The target was an M17 family peptidase N-terminal domain-containing protein from Nitrobacteraceae.

Target sequence: SQAARGTLVVFSDDALKLGKATTKALGAAAALVERAAAASKFKGKTGATLDILAPEGVKVDRLLVIGTGKAEEIKETDLLKFGGVLAGKIGSSADTVTVIAELPSAEMTAEQAASVASGMLLRAYKFDRYKTKKKDDEEKRGTVN

Starting binder sequence: MELTDDEIKAIALLMSLFFKEGKPKEAKIIIIFPDKGKPRRLIARAKKKDDGDFDVEFYLEES

Backbone model:
């Protein structure tokens, strides 16, 4: 698949295995993941990230690989973590973000994709609540009673 | 593996809440659901409205 600009997000297990459709979508860039992982010592552990800028072989600004740990034992709480990691890495950027909903051993079910989305929401909510509380505290000094 | 309309709506709702909490200036999130060579794309797009709030659009494409 083609993402014109922005960030492409994919998932790798702890043996650096990518899903079948993910490998096909990356084309030549699939081999780059192994080389970049070796160079940065990315081992695909749960929630770890490999961040490849301007990757050769795929038309995106950034290829973000999220480690799943052992593919057979991915739990819902792991999927929530992946969502939070994803949200943290994209921040408030104006970039297009494309996520391939495929885990290393199988396509994500809708429930798994929803868990990733939920993790993204939880991360955004916690960050916004912290910023709002800090701002209110600083503005209170002008009011008495 | 089949994706139901209700499942897609649930994911779209979660994405809309993420945009409202995350304060993107302009953002587009595409989720590609592989389907043995017939991938489907859920596209969620946030755009700033004239009143300063965000309009979030969702649609599903087959490619």
């Amino acid at each position: 698949s083609q993402a014109a600009r922005g960030t492409l997000v994919v998932f790798s297990d702890d043996a650096l295995k990518l899903g079948k459709a993910t490998t096909k979508a990356l084309g030549a860039a699939a081999a780059l993941v192994e080389r970049a992982a070796a160079a940065s010592k990315f081992k695909g552990k749960t929630g770890a990230t490999l961040d490849i800028l301007a990757p050769e072989g795929v038309k995106v600004d950034r290829l973000l690989v999220i480690g799943t740990g052992k593919a057979e034992e991915i739990k819902e709480t792991d999927l929530l973590k992946f969502g939070g990691v994803l949200a943290g890495k994209i921040g408030s950027s104006a970039d297009t973000v494309t996520v391939i909903a495929e885990l290393p051993s199988a396509e994500m079910t809708a429930e798994q994709a929803a868990s990733v989305a939920s993790g993204m929401l939880l991360r955004a909510y916690k960050f916004d609540r912290y910023k709002t509380k800090k701002k209110d505290d600083e503005e209170k000094r002008g009011t008495v009673n | 593996m089949e994706l139901t309309d209700d499942e897609i709506k649930a994911i779209a709702l979660l994405m809309s809440l993420f945009f409202k909490e995350g304060k993107p200036k302009e953002a587009k999130i595409i989720i590609i659901f592989p389907d043995k060579g017939k991938p489907r794309r859920l596209i969620a797009r946030a755009k700033k409205k004239d009143d300063g709030d965000f309009d979030v659009e969702f649609y599903l494409e087959e490619s």

All structures and binding effects described here, however plausible, were computed rather than measured.

The first step, E7Q/I11Y, was predicted to loosen the hold of the starting binder. Both positions lay in the binder's helix, where E7 had rested on the target's A110 and I11 on its A113 and A114. The variant could not be placed reliably on the target. A tyrosine may have been too bulky for this flat patch of helical alanines, although neither replacement was tested alone.

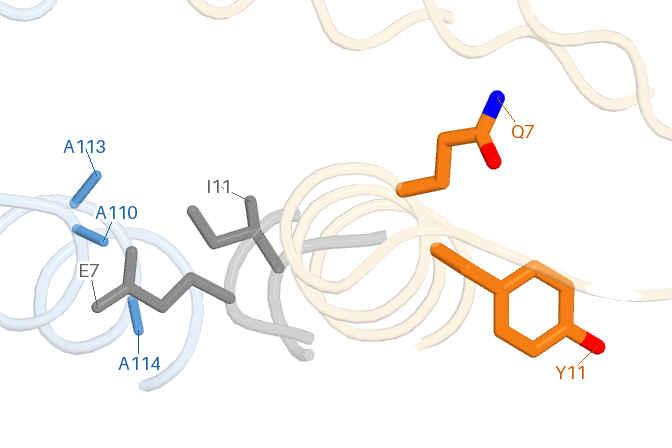
I11Y and E7Q laid onto the earlier pose near target A110, A113 and A114, with old side chains gray, new ones orange and target residues blue. Dashes in these pictures mark polar contacts in a single prediction; the text goes by what most predictions agree on, which may be fewer bonds.

K28E/I30T/P34N/K48M seemed, in the prediction, to hurt binding. The binder's first strand had paired with a target strand through backbone hydrogen bonds, K28 to V97 and I30 to V97 and V99. Their side chains lay against the target's T96 and, for I30, T98. Binder P34 had touched target A21 and E107, while K48, in the second strand, had no lasting contact. No dependable arrangement emerged for the variant, and the loss could not be assigned to any one replacement.

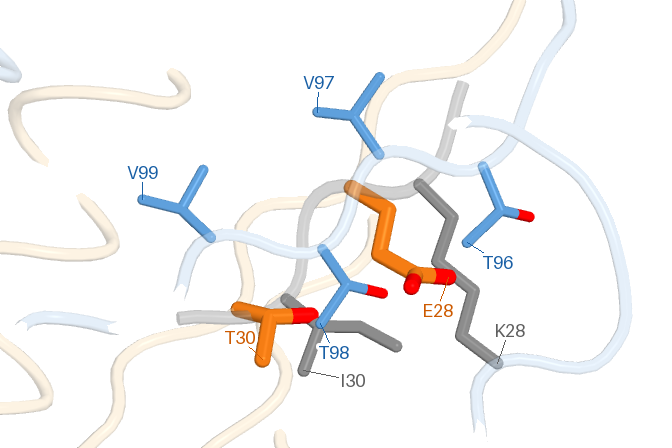
I30T and K28E laid onto the earlier pose, beside target T96, V97, T98 and V99.

K28W appeared to impair predicted binding. The lysine had lain along the target's T96 and paired with V97, whereas the tryptophan variant found no convincing position. Tryptophan can make the same backbone bonds, so the difficulty probably lay in fitting its large, rigid ring beside the paired strands.

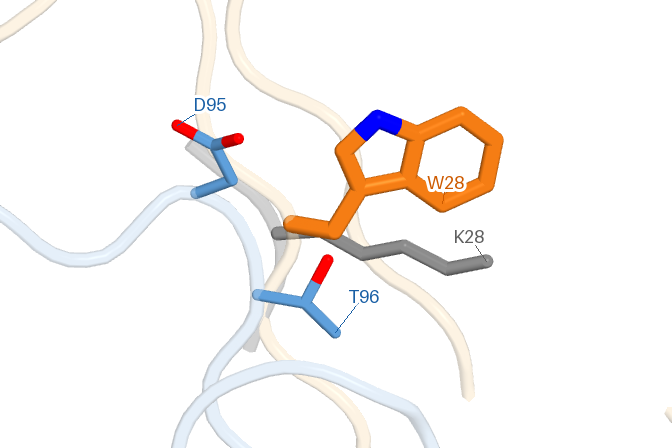
K28W with target D95 and T96.

With G22M/K23R, the association was expected to strengthen. G22, at the end of the binder's helix, had only grazed the target's A124, while methionine reached both A124 and G91. In the binder's following loop, K23 had brushed target D128, but arginine kept no regular contact, and binder E21 lost touch with target L121. A flexible nonpolar chain filling the space left by glycine was the likelier source of the gain, though it was not isolated. This variant became the running best.

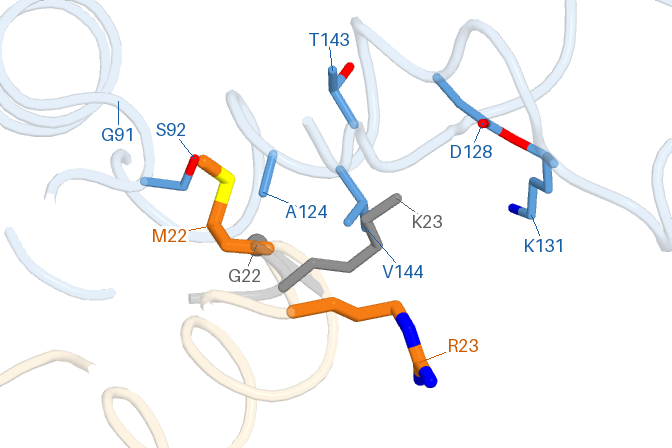
G22M and K23R among target residues including G91, S92, A124 and D128.

The computed verdict on I30N was unfavorable. Asparagine preserved the backbone bonds to the target's V97 and V99, stayed against T98 and even added a hydrogen bond to it, but gave up the contact with T96. The new bond evidently did not make up for losing isoleucine, whose branched, nonpolar side chain both favors a strand and covers the threonine methyl groups.

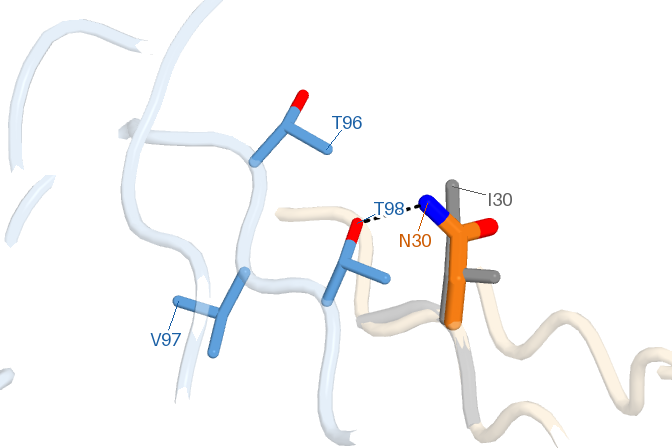
I30N opposite target T96, V97 and T98.

M1F/F18R/E26Q/D35E left the modelled hold far looser than that of the running best, with no trustworthy placement of the binder. Binder M1 had made no persistent contact, and E26 and D35 had only skimmed the target, at S93 and A94 and at E107 respectively. F18, by contrast, had nestled against the target's A87, M120 and A124. Putting a charge into that nonpolar site was the most plausible cause, although three other replacements accompanied it.

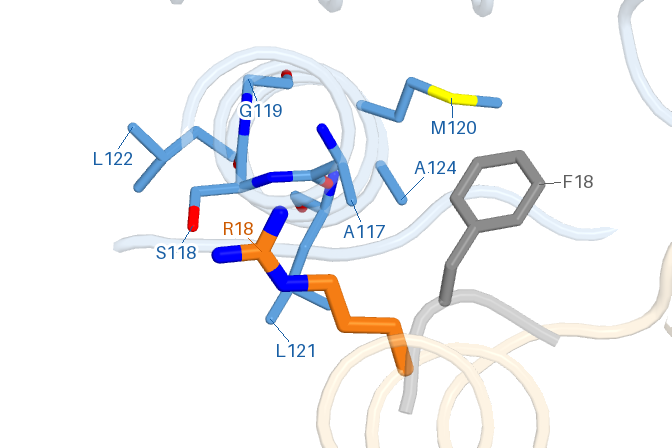
F18R laid onto the earlier pose, near target residues including A117, M120, L121 and A124.

L17A looked neutral for predicted binding and was not retained. The binder shifted, and alanine at this helical position still met the target's L121, as leucine had. A large side chain was apparently dispensable here.

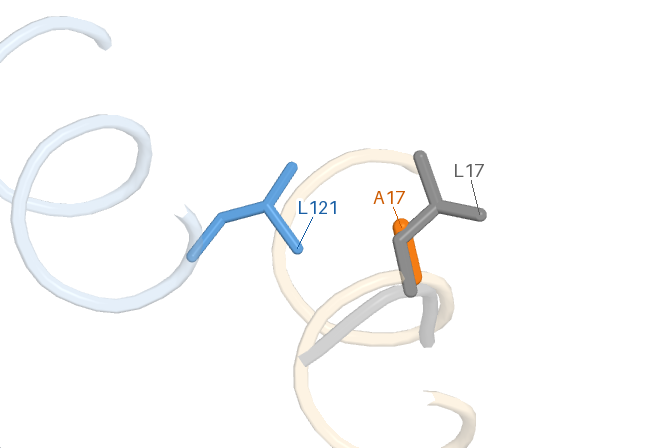
L17A beside target L121.

E7L/E21Y/I31V/I32Q appeared to reduce computed binding. In the binder's helix, L7 kept the contact with target A110, Y21 extended its reach from A124 and Y125 to L121 and D128, and L14 gained target S118. In the strand, V31 remained as marginal as I31. Q32 kept the backbone bonds to the target's V99 and A101 but lost the isoleucine's packing against T98 and I100. That loss may have outweighed the broader contact along the helix.

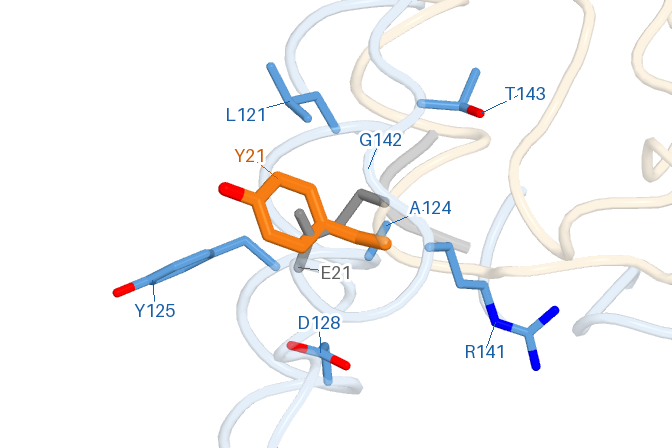
E21Y among target residues including L121, A124, Y125 and D128.

When R23I/I32V was applied, binding was predicted to weaken greatly. Neither residue at binder position 23 engaged the target consistently. Valine at 32, like glutamine before it, retained the backbone pairing but no longer lay against the target's T98 and I100. Binder M15 gained target A117, while E21 lost Y125. The two results suggested that isoleucine's nonpolar reach mattered in this arrangement, though a hydrophobic residue in the loop at 23 may also have been costly.

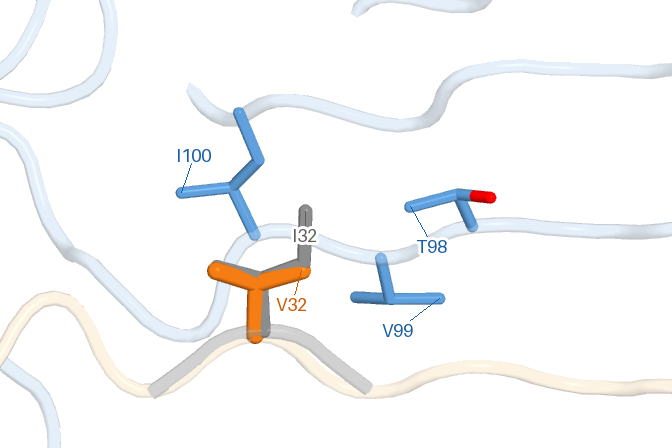
I32V opposite target T98, V99 and I100.

E21H was judged inconsequential for modelled binding. Histidine kept the glutamate's contacts with the target's A124 and Y125 and added a hydrogen bond to D128, which also formed a salt bridge with binder R23. These attractive interactions brought no net gain, perhaps because water competes well for polar groups at the rim of an interface. The running best kept E21.

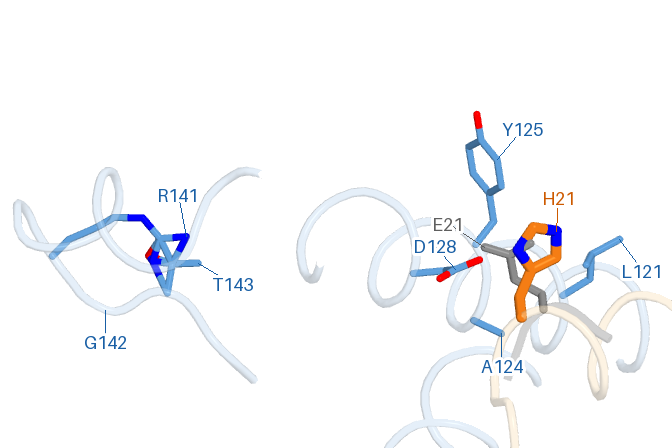
E21H near target residues including A124, Y125 and D128.

E26S loosened the predicted hold. At the start of the binder's first strand, glutamate had scarcely met the target's S93 and A94. Serine hydrogen-bonded to the backbone of both and sat against A94, while binder E21 regained target L121. These added contacts did not explain the decline.

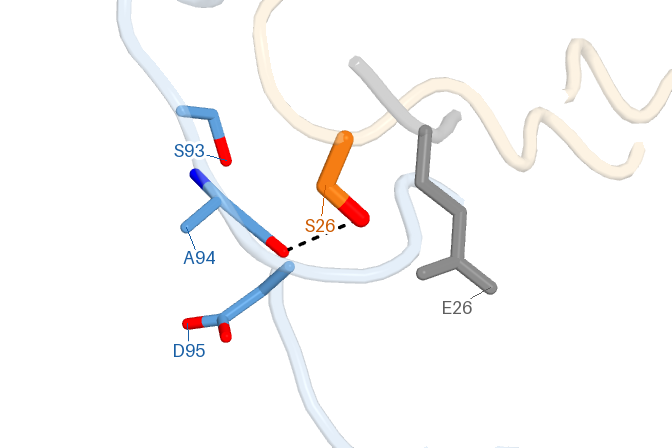
E26S beside target S93, A94 and D95.

P39S seemed to help computed binding and was carried forward. Neither proline nor serine at this position in the binder's second strand made stable contact with the target. The benefit may have been indirect, since serine restores the backbone NH that proline lacks and allows a strand more freedom.

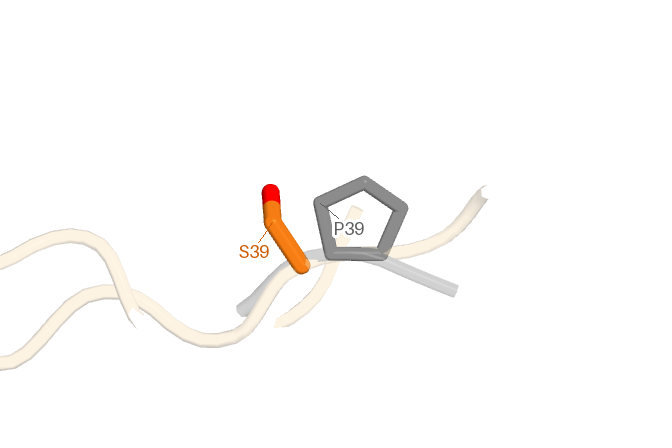
P39S, with no target residue close enough to be drawn.

F18L/E21H appeared to impair binding in the model. The phenylalanine had spanned the target's A87, M120, L121 and A124, whereas leucine reached only M120. Binder M15 also lost target M120, and M22 lost G91 and A124. H21 again bonded to target D128 and now touched L121. Because E21H alone had been neutral on a nearly identical binder, F18L was the probable cause, suggesting that the aromatic ring seated this whole end of the helix.

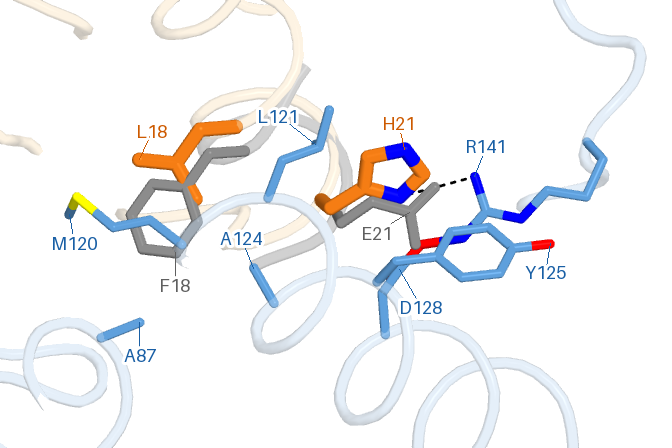
E21H and F18L with target residues including A87, M120, A124 and D128.

With L3N/R23F, the association was expected to become much weaker. L3, early in the binder's helix, had covered the target's A110, a contact asparagine did not sustain. F23 settled on target S92, where arginine had only skirted D128, and binder M15 gained target A117. Either replacement could have been responsible, but both variants with a hydrophobic residue at 23 had now fared very poorly.

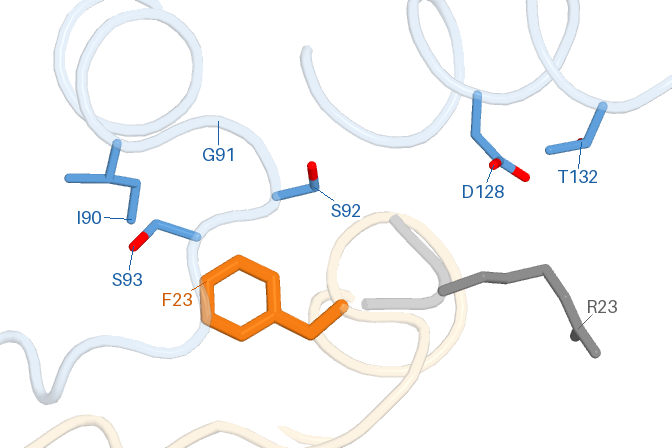
R23F near target residues including G91, S92, S93 and D128.

The computed verdict on P34N was favorable, and it joined the running best. At the end of the binder's first strand, proline had lain against the target's A21, E102 and E107. Asparagine kept and hydrogen-bonded to E107, and made a backbone bond with M108, plausibly helped by the NH that proline could not supply. The binder shifted: I11, M15 and M22 gained target A113, A117 and A87 respectively, while L3 left A110 and both K28 and I30 left T96. The same replacement had been part of the unsuccessful second step, where its companions or the earlier sequence may have masked its value.

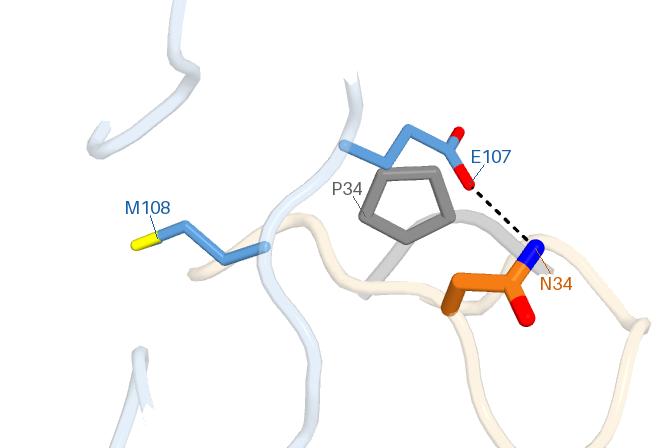
P34N with target E107 and M108, the old binder laid onto the new pose.

D5N/E7Y/L14S/K28Q tightened the predicted hold and was also kept. Binder E7 had sat on the target's A110, uncomfortably near the like charge of E111. Tyrosine removed that repulsion and spread over A110, E111 and A114. The smaller S14 gave up target A114 but kept A117, possibly making room for the ring. Q28 preserved the lysine's backbone bonds, by then to target V97 and V99, and position 5 stayed out of contact. Binder I11 gained target A117, and I31 gained A113. Y7 offered the clearest explanation, but its share was not isolated.

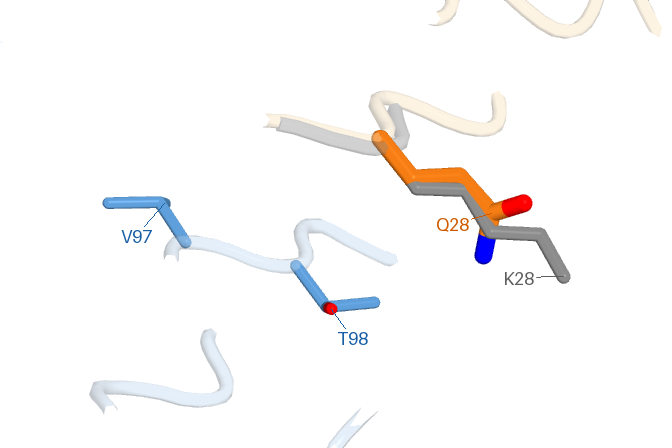
K28Q beside target V97 and T98.

I43T seemed to leave modelled binding unchanged and was not adopted. This position in the binder's second strand had no sustained target contact with either side chain, consistent with the lack of effect.

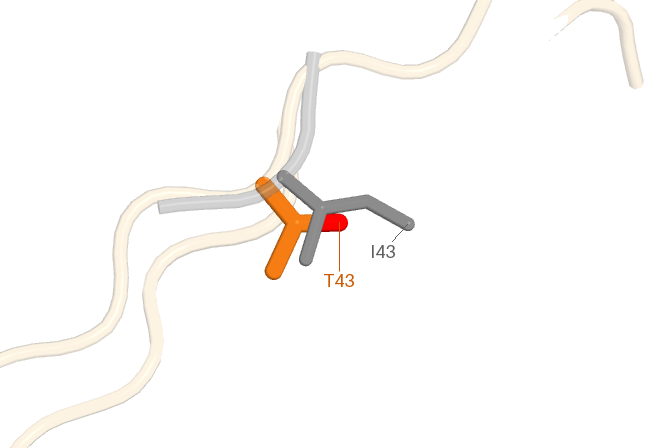
I43T, with no target residue near enough to be shown.

The best design overall combined D5N/E7Y/L14S/G22M/K23R/K28Q/P34N/P39S. It was predicted to bind far better than the starting design, with a confidently modelled interface.

Final binder sequence: MELTNDYIKAIALSMSLFFKEMRPKEAQIIIIFNDKGKSRRLIARAKKKDDGDFDVEFYLEES

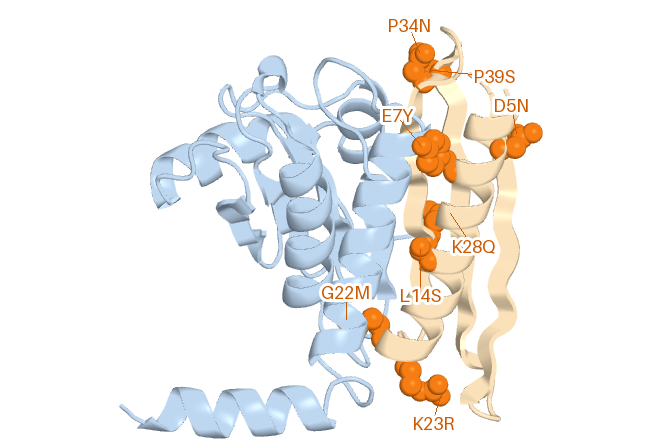
The final complex, with the target pale blue, the binder pale orange and side chains that differ from the start as orange spheres.

The predictions favored a binder that laid a helix on the target's alanine-rich surface and paired a strand with its exposed strand edge. Along the binder's helix, the best design had an uncharged aromatic at 7 over target A110, E111 and A114, nonpolar I11 and M15 over A113 to M120, phenylalanine at 18 against A87, M120 and A124, and methionine at 22 against G91, S92 and A124. Binder positions 14 and 17 tolerated small residues, and 21 accepted glutamate or histidine, the final E21 forming a salt bridge with target R129.

Along the strand, binder residues 25, 26, 28, 30 and 32 ultimately made backbone bonds with the target between A94 and A101. The predictions favored isoleucine at 30 and probably 32, and a slender polar chain at 28. They also preferred asparagine at 34 and serine at 39 to proline, both ending up hydrogen-bonded to target E107. They disfavored tryptophan at 28, serine at 26 and asparagine at 30. On the less direct evidence of combined replacements, they also disfavored a bulky ring at 11, a smaller or charged residue at 18, a hydrophobic one at 23 and a shorter or polar one at 32. Added hydrogen bonds alone were no assurance of better predicted binding, particularly when nonpolar packing was surrendered for them.